# Substitutions in a minibinder against the acetyltransferase YdaF

The target is the ribosomal N-acetyltransferase YdaF from *Methanococcus maripaludis*.

Target sequence: MVELKVDSEIVLKEIELSDAEDIFKLIDSDRENLRIWLSFIDSTKEIADTEDFIRSILFLPKDIRDLVTVIIYKGQKIGLIGFKLTDFVNKKTEIGYWISKEFENKGIVTKSVVKMIDYAFNNLELNRIQIKCGIGNEKSLKIPKKLNFKFEGIERSAELLNGKFIDAEVYSILKDEWTFKN

Starting minibinder: GFTEDETDKMTKLTLAKVEAVVNATGRTKMTDEEIEKIADELYELGKKDPDVKGIVKKYSKEEVLAAFTELTKHSLYRFEQRYNPAKRQQQ

The predicted pose of the binder on its target:
């Protein structure tokens, strides 16, 4: 089980089936905020839906499994951050995240993304990390911009969100750029 | 039951089979009968697979089919996330 200490207040803990109820409650209590940019909110109707999501990750052998973590801030579960569609052959992944509205604007996501980037490059020996966010999702787009990701372009009609096809901005960073920047 | 290593080997065979089925049909939603058919086919493939044939021999047919049935359900759910982003619980 992976546990990553980000700082004195933030821990990223590999998701477990036992987290399903707490994660569902976070989603259920913050639906109107989360659904603005997250297409899965409306289909997450009961704890079993969250259990199914967690099982879809954990049934995989470790050598092909995406690392998905619960963000724990001062001992409280507040959101998720994880890899999406990790390709161990081509050494690339994508980072996705969401956080309860109450905990926005505290630098938590930025610090968590930095820790996940370090883990991806150093522990998983990946080469490329991308972040994709819908155009207009300024809070999420701040993260790759702050971390000096390279803008690669627009993925047109990237996602069906709330009945509409939306475009996404694509940002990436390479391992050599991350080490050079530090 | 099955060891972690045995489950991992069965899972990899199941993922390959389910991917082929999803690519051929364009569907991830399947009836219980269709899932049972996939599990039956996995059992026959498993009898010949270098990594799985020892597992098929070690356990009863009922145990192996039950495992492939559950792994097929999980694999289909995973491929559903590829075709329907609304099932993912992260951005």
């Amino acid at each position: 089980m992976v546990e990553l200490k980000v700082d004195s207040e933030i821990v990223l803990k590999e998701i477990e089936l036992s987290d399903a109820e707490d994660i569902f409650k976070l989603i259920d209590s913050d639906r109107e905020n989360l659904r603005i940019w997250l297409s899965f909110i409306d289909s997450t109707k009961e704890i079993a839906d969250t259990e199914d999501f967690i099982r879809s990750i954990l049934f995989l052998p470790k050598d092909i499994r995406d690392l998905v973590t619960v963000i724990i801030y001062k001992g409280q579960k507040i959101g998720l951050i994880g890899f999406k569609l990790t390709d161990f052959v081509n050494k690339k992944t994508e980072i996705g995240y969401w956080i309860s509205k109450e905990f926005e604007n505290k630098g938590i996501v930025t610090k968590s993304v930095v820790k996940m980037i370090d883990y991806a490059f150093n522990n998983l020996e990946l080469n490329r990390i991308q972040i994709k966010c819908g155009i207009g999702n300024e809070k999420s787009l701040k993260i790759p911009k702050k971390l000096n990701f390279k803008f690669e372009g627009i993925e047109r009609s990237a996602e069906l969100l709330n009945g509409k096809f939306i475009d996404a901005e694509v940002y990436s960073i390479l391992k050599d750029e991350w080490t050079f920047k530090n | 039951g099955f060891t972690e290593d045995e489950t991992d080997k069965m899972t990899k065979l199941t993922l390959a089979k389910v991917e082929a089925v999803v690519n051929a049909t364009g569907r991830t939603k399947m009836t219980d009968e269709e899932i049972e058919k996939i599990a039956d086919e996995l059992y026959e493939l498993g009898k010949k697979d270098p990594d799985v044939k020892g597992i098929v021999k070690k356990y009863s047919k009922e145990e192996v089919l039950a495992a492939f049935t559950e792994l097929t359900k999980h694999s289909l759910y995973r491929f559903e996330q590829r075709y329907n982003p609304a099932k993912r619980q992260q951005q």

All structures here are computer models, and the effects on binding are predicted from them rather than measured.

## Step 1: Q90L

Gln90, in the binder's C-terminal loop, rests against the target's Lys84 and hydrogen-bonds to the backbone of its Phe83. With leucine here, computed binding goes up.

Leu90 gives up the hydrogen bond but settles against Val68, Leu80, Ile81, Gly82, Lys84 and Gly96 on the target's strands. Covering this largely nonpolar patch probably more than repays the loss. The variant becomes the parent sequence, the best so far and the base for further substitutions.

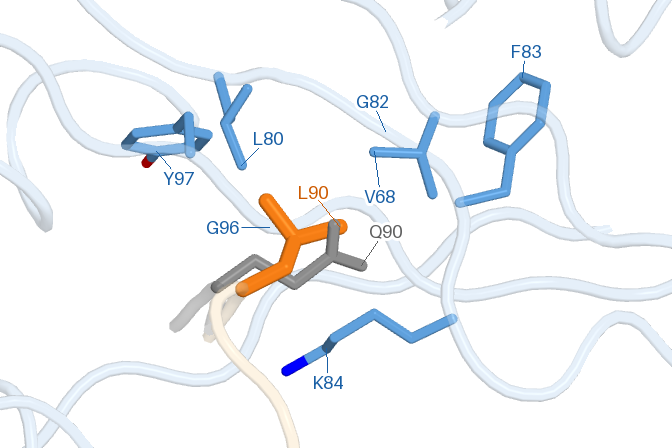
Q90L near target Val68, Leu80, Phe83 and Lys84, with the old side chain gray, the new one orange and target residues blue. Each close-up shows one of several predicted models, with close polar atoms joined by dashes; the text goes by what most predictions agree on, which may be fewer bonds.

## Step 2: Y77L

Tyr77, on the binder's fourth helix, lies against Asp52 and Ser56 of a target helix. The leucine variant ranks about the same, so the parent sequence stays.

Leu77 reaches the same residues, suggesting that the aromatic ring adds little in this setting.

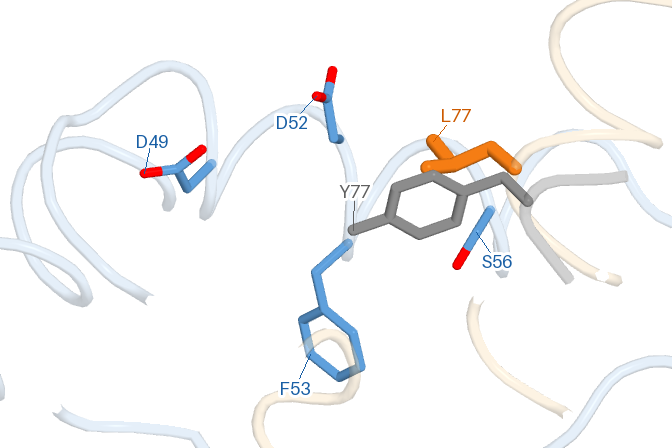
Y77L beside target Asp52, Phe53 and Ser56.

## Step 3: P85Y

Pro85, in the binder's terminal loop, only grazes target Ser39, Phe40 and Glu159. The predicted effect of tyrosine is negative, and proline is kept.

Tyr85 does lean on target Glu159, so the contacts do not explain the drop. Proline restricts backbone motion and may help hold the loop in shape.

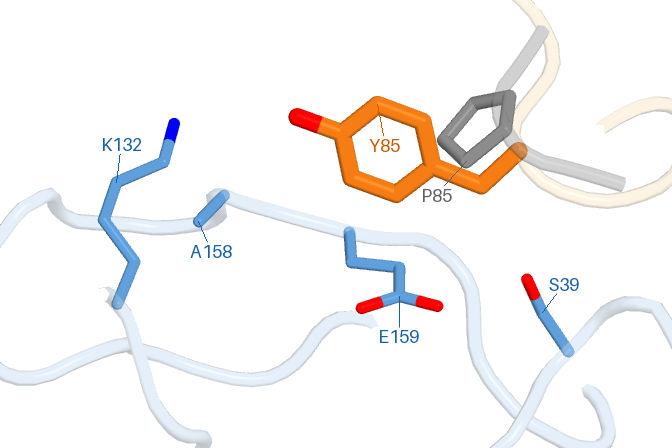
P85Y with target Ser39, Lys132 and Glu159.

## Step 4: H74N

On the binder's fourth helix, His74 contacts the target's Arg55 and Phe59. Asparagine ranks better and enters the parent sequence.

Asn74 keeps Phe59 but leaves Arg55, while binder Gln89 regains a hydrogen bond to the backbone of target Asp49. That bond also returns in step 2 without benefit, so it is unlikely to be the whole reason. A smaller polar side chain may simply fit more comfortably.

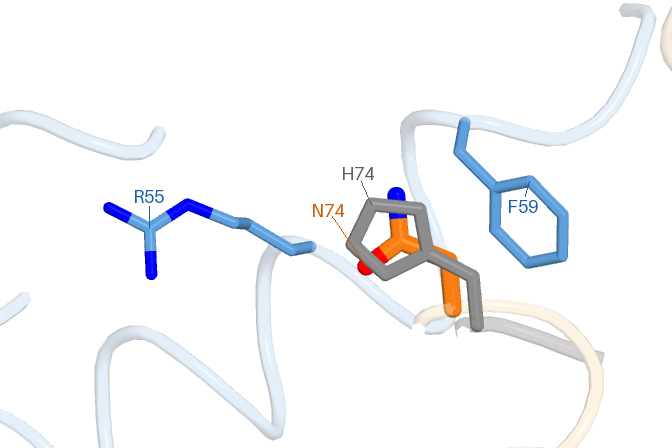
H74N next to target Arg55 and Phe59.

## Step 5: Q91L

The binder's terminal residue, Gln91, touches target Phe40 and hydrogen-bonds with Ser39, Glu159 and the backbone of Tyr97. Leucine leaves computed binding essentially unchanged and is not adopted.

Leu91 lies against target Leu38 and Tyr97, and its backbone bonds to Lys84. The chain end seems able to trade one arrangement for another of similar value.

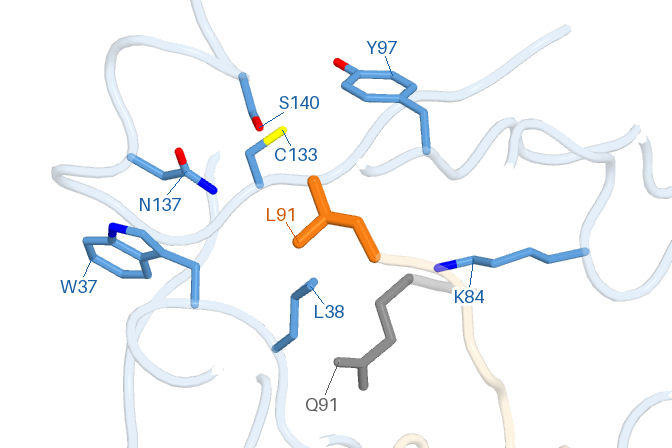
Q91L among target Leu38, Lys84, Tyr97 and Ser140.

## Step 6: T69Y

Thr69 sits on the binder's fourth helix and makes no consistent contact with the target. With tyrosine, the predicted effect is neutral, and threonine stays.

Tyr69 finds no lasting partner either, which probably explains why the added bulk matters little.

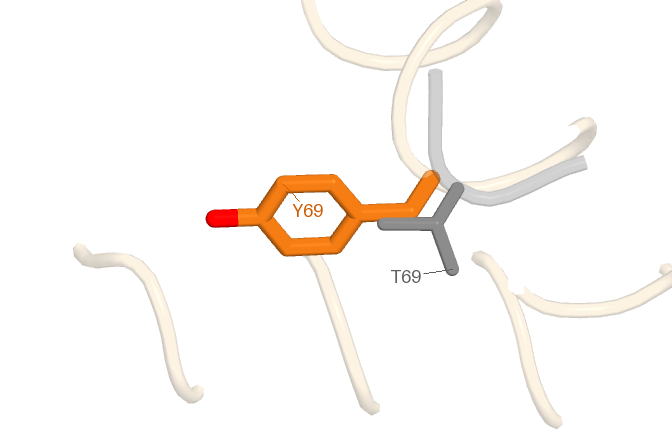
T69Y, with no target residue near enough to draw.

## Step 7: K87M

Lys87, in the binder's terminal loop, merely brushes target Phe53. By the model, the methionine variant is less likely to bind, so it is set aside.

Met87 is just as marginal a contact, but other binder residues lose interactions: Arg78 with target Asp66, Arg88 with target Lys84, and Gln89 with target Asp49. The cost may be indirect, although each of those losses also occurs in a neutral step.

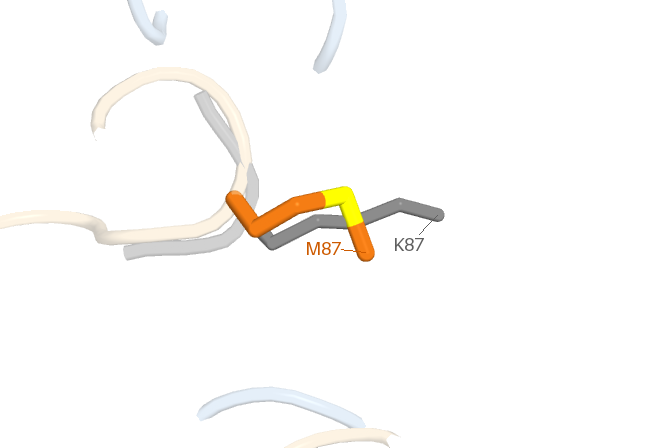
K87M, with no target residue within drawing range.

## Step 8: R78H

From the binder's fourth helix, Arg78 lies along target Phe59 and Leu60 and forms a salt bridge with Asp66. Histidine ranks about level with the parent sequence and is not carried forward.

His78 retains only Phe59. The salt bridge appears to be worth little, as is common for charge pairs that compete with water.

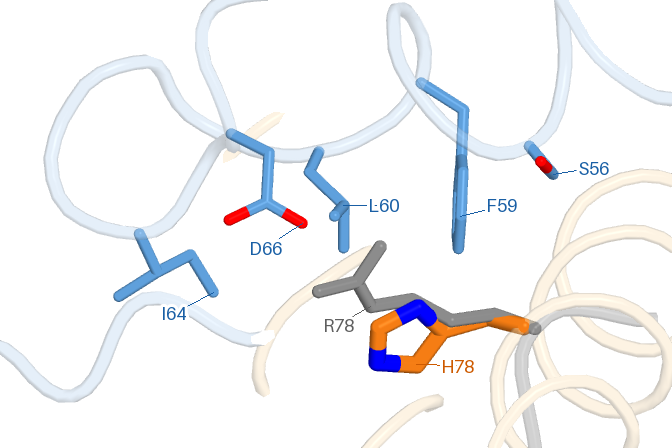
R78H facing target Phe59, Leu60 and Asp66.

## Step 9: Q89L

Gln89, in the binder's terminal loop, nestles among target Phe40, Thr50 and Phe53, hydrogen-bonding to Thr44, Thr50 and the backbone of Asp49. Computed binding goes down with leucine, so glutamine remains.

Leu89 preserves the packing and a backbone bond to target Trp98, and even reaches Leu80, but its side chain cannot form hydrogen bonds. The exchange that helps at position 90 probably leaves polar target groups unsatisfied here.

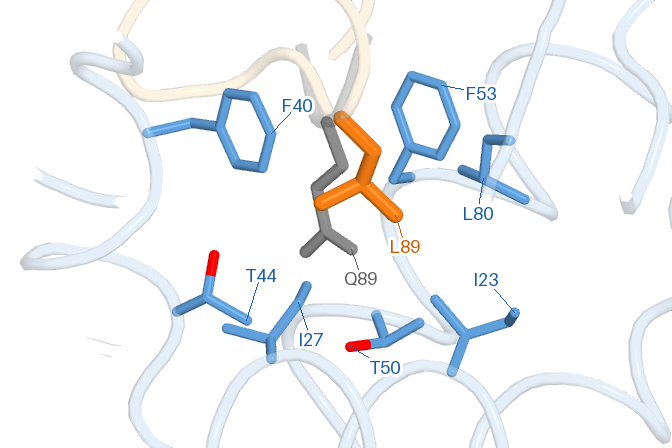
Q89L surrounded by target Phe40, Thr44, Thr50 and Phe53.

## Step 10: S75I

Ser75, on the binder's fourth helix, sits against target Phe59. The isoleucine variant ranks far worse and is dropped.

The model cannot place this binder reliably, so there are no new contacts to read. A plausible cause is that a bulky, branched side chain does not fit where serine does, disturbing the helix or its approach to Phe59.

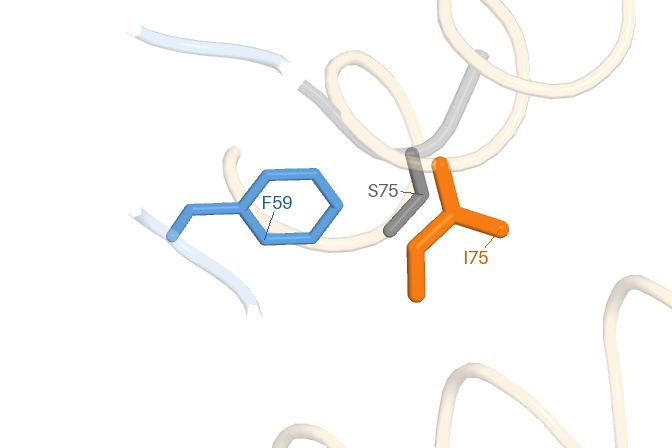
S75I beside target Phe59.

## Step 11: L90R

Binder Leu90 covers the strand patch that includes target Val68, Leu80 and Ile81. Arginine has a negative predicted effect, and the parent sequence keeps leucine.

Arg90 touches only target Phe53 and Lys84. Like the original glutamine, it misses most of the patch, supporting the inference that this site prefers a hydrophobic side chain.

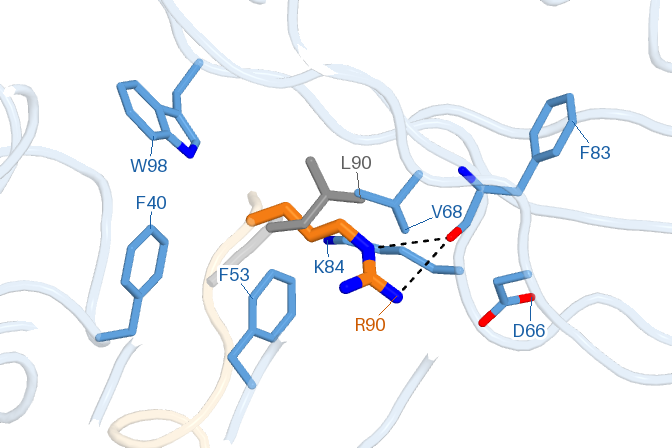
L90R with target Phe53, Val68 and Lys84.

## Step 12: K12Y

Lys12, on the binder's first helix, meets a target loop, touching Pro61 and forming a salt bridge with Asp63. Tyrosine makes the design more likely to bind, by the model, and joins the parent sequence.

Tyr12 keeps Pro61, hydrogen-bonds to Asp63 and adds contact with target Ile64. Its ring probably covers more nonpolar surface while its hydroxyl still serves the carboxylate.

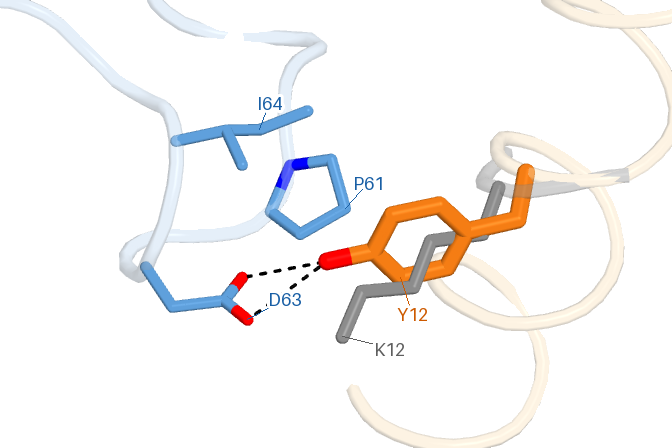
K12Y at target Pro61, Asp63 and Ile64.

## Step 13: Y12R

Binder Tyr12 now spans target Pro61, Asp63 and Ile64. Replacing it with arginine hardly moves computed binding, so tyrosine stays.

Arg12 loses Ile64 and restores the salt bridge to Asp63. These are the contacts lysine makes, so Ile64 alone cannot explain step 12. Perhaps the broad, flat groups of tyrosine and arginine both suit this loop better than lysine's slender tip.

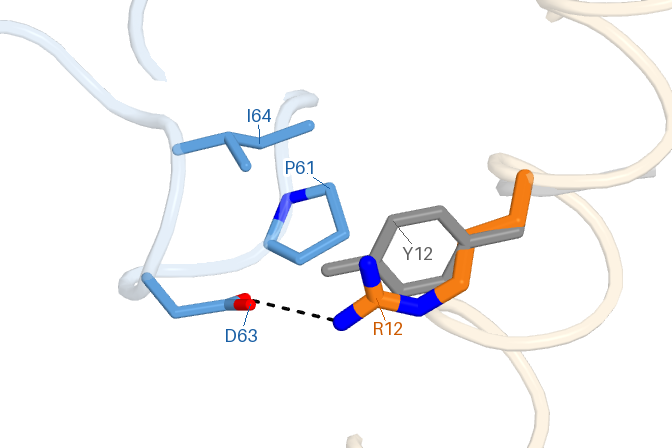
Y12R alongside target Pro61, Asp63 and Ile64.

## Step 14: L71V

Leu71, on the binder's fourth helix, makes only glancing contact with target Phe59. The ranking is much the same with valine, which is not retained.

Val71 does rest against Phe59, and either aliphatic side chain appears adequate.

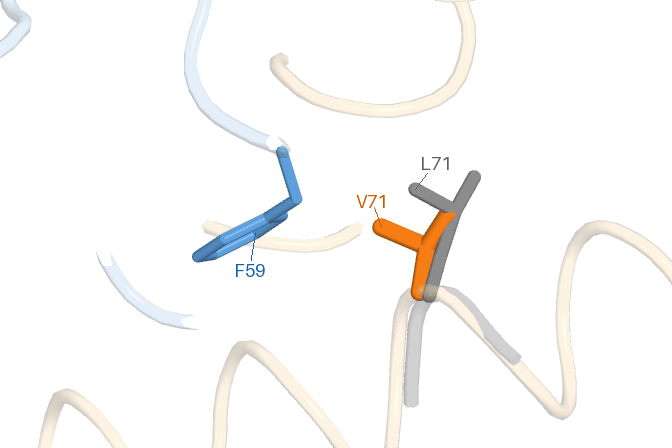
L71V near target Phe59.

## Step 15: Y77L

In the current parent sequence, Tyr77 on the fourth helix contacts target Asp52, Phe53 and Ser56. Leucine ranks better and is kept.

Leu77 touches only Asp52, so added contact does not explain the gain. The same substitution is neutral in step 2, before H74N+K12Y. Those changes may alter how the helix sits, though neither can be singled out.

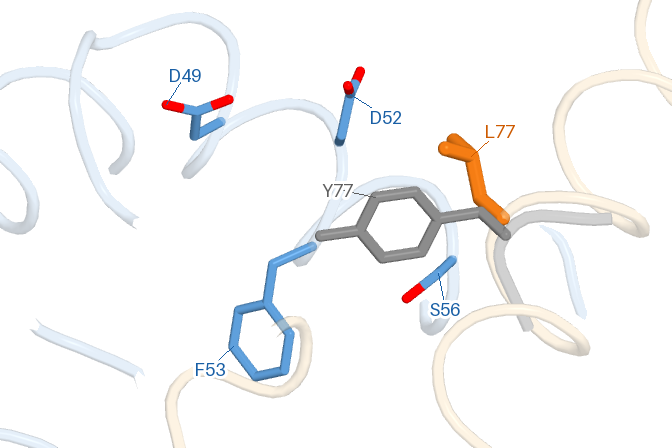
Y77L opposite target Asp52, Phe53 and Ser56.

## The design with K12Y+H74N+Y77L+Q90L

The best design of the series carries K12Y+H74N+Y77L+Q90L. It ranks far better than the start, and its interface is predicted with confidence.

Final sequence: GFTEDETDKMTYLTLAKVEAVVNATGRTKMTDEEIEKIADELYELGKKDPDVKGIVKKYSKEEVLAAFTELTKNSLLRFEQRYNPAKRQLQ

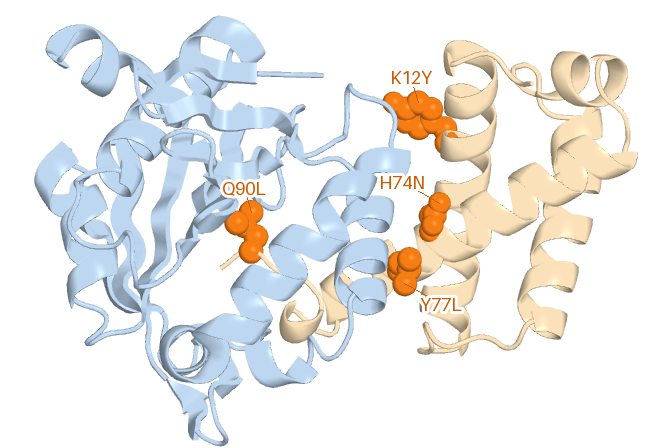
The whole final complex, with the target pale blue, the binder pale orange and the side chains of K12Y+H74N+Y77L+Q90L as orange spheres.

## What YdaF wants from a binder

In the binder's terminal loop, the predictions favor a polar anchor beside a hydrophobic one: Gln89 bonding to target Thr44 and Thr50, and Leu90 covering the patch around target Val68 and Leu80.

Along the binder's fourth helix, they favor compact Asn74 and Ser75 against target Phe59 and, with the other substitutions present, Leu77 against target Asp52. At binder position 12, tyrosine or arginine suits the target's Pro61 and Asp63. Binder positions 69, 71, 78 and 91 tolerate the alternatives tried.

The predictions argue most strongly against isoleucine at binder position 75. They also disfavor leucine at 89, arginine at 90, and both P85Y and K87M, even though Pro85 and Lys87 scarcely reach the target.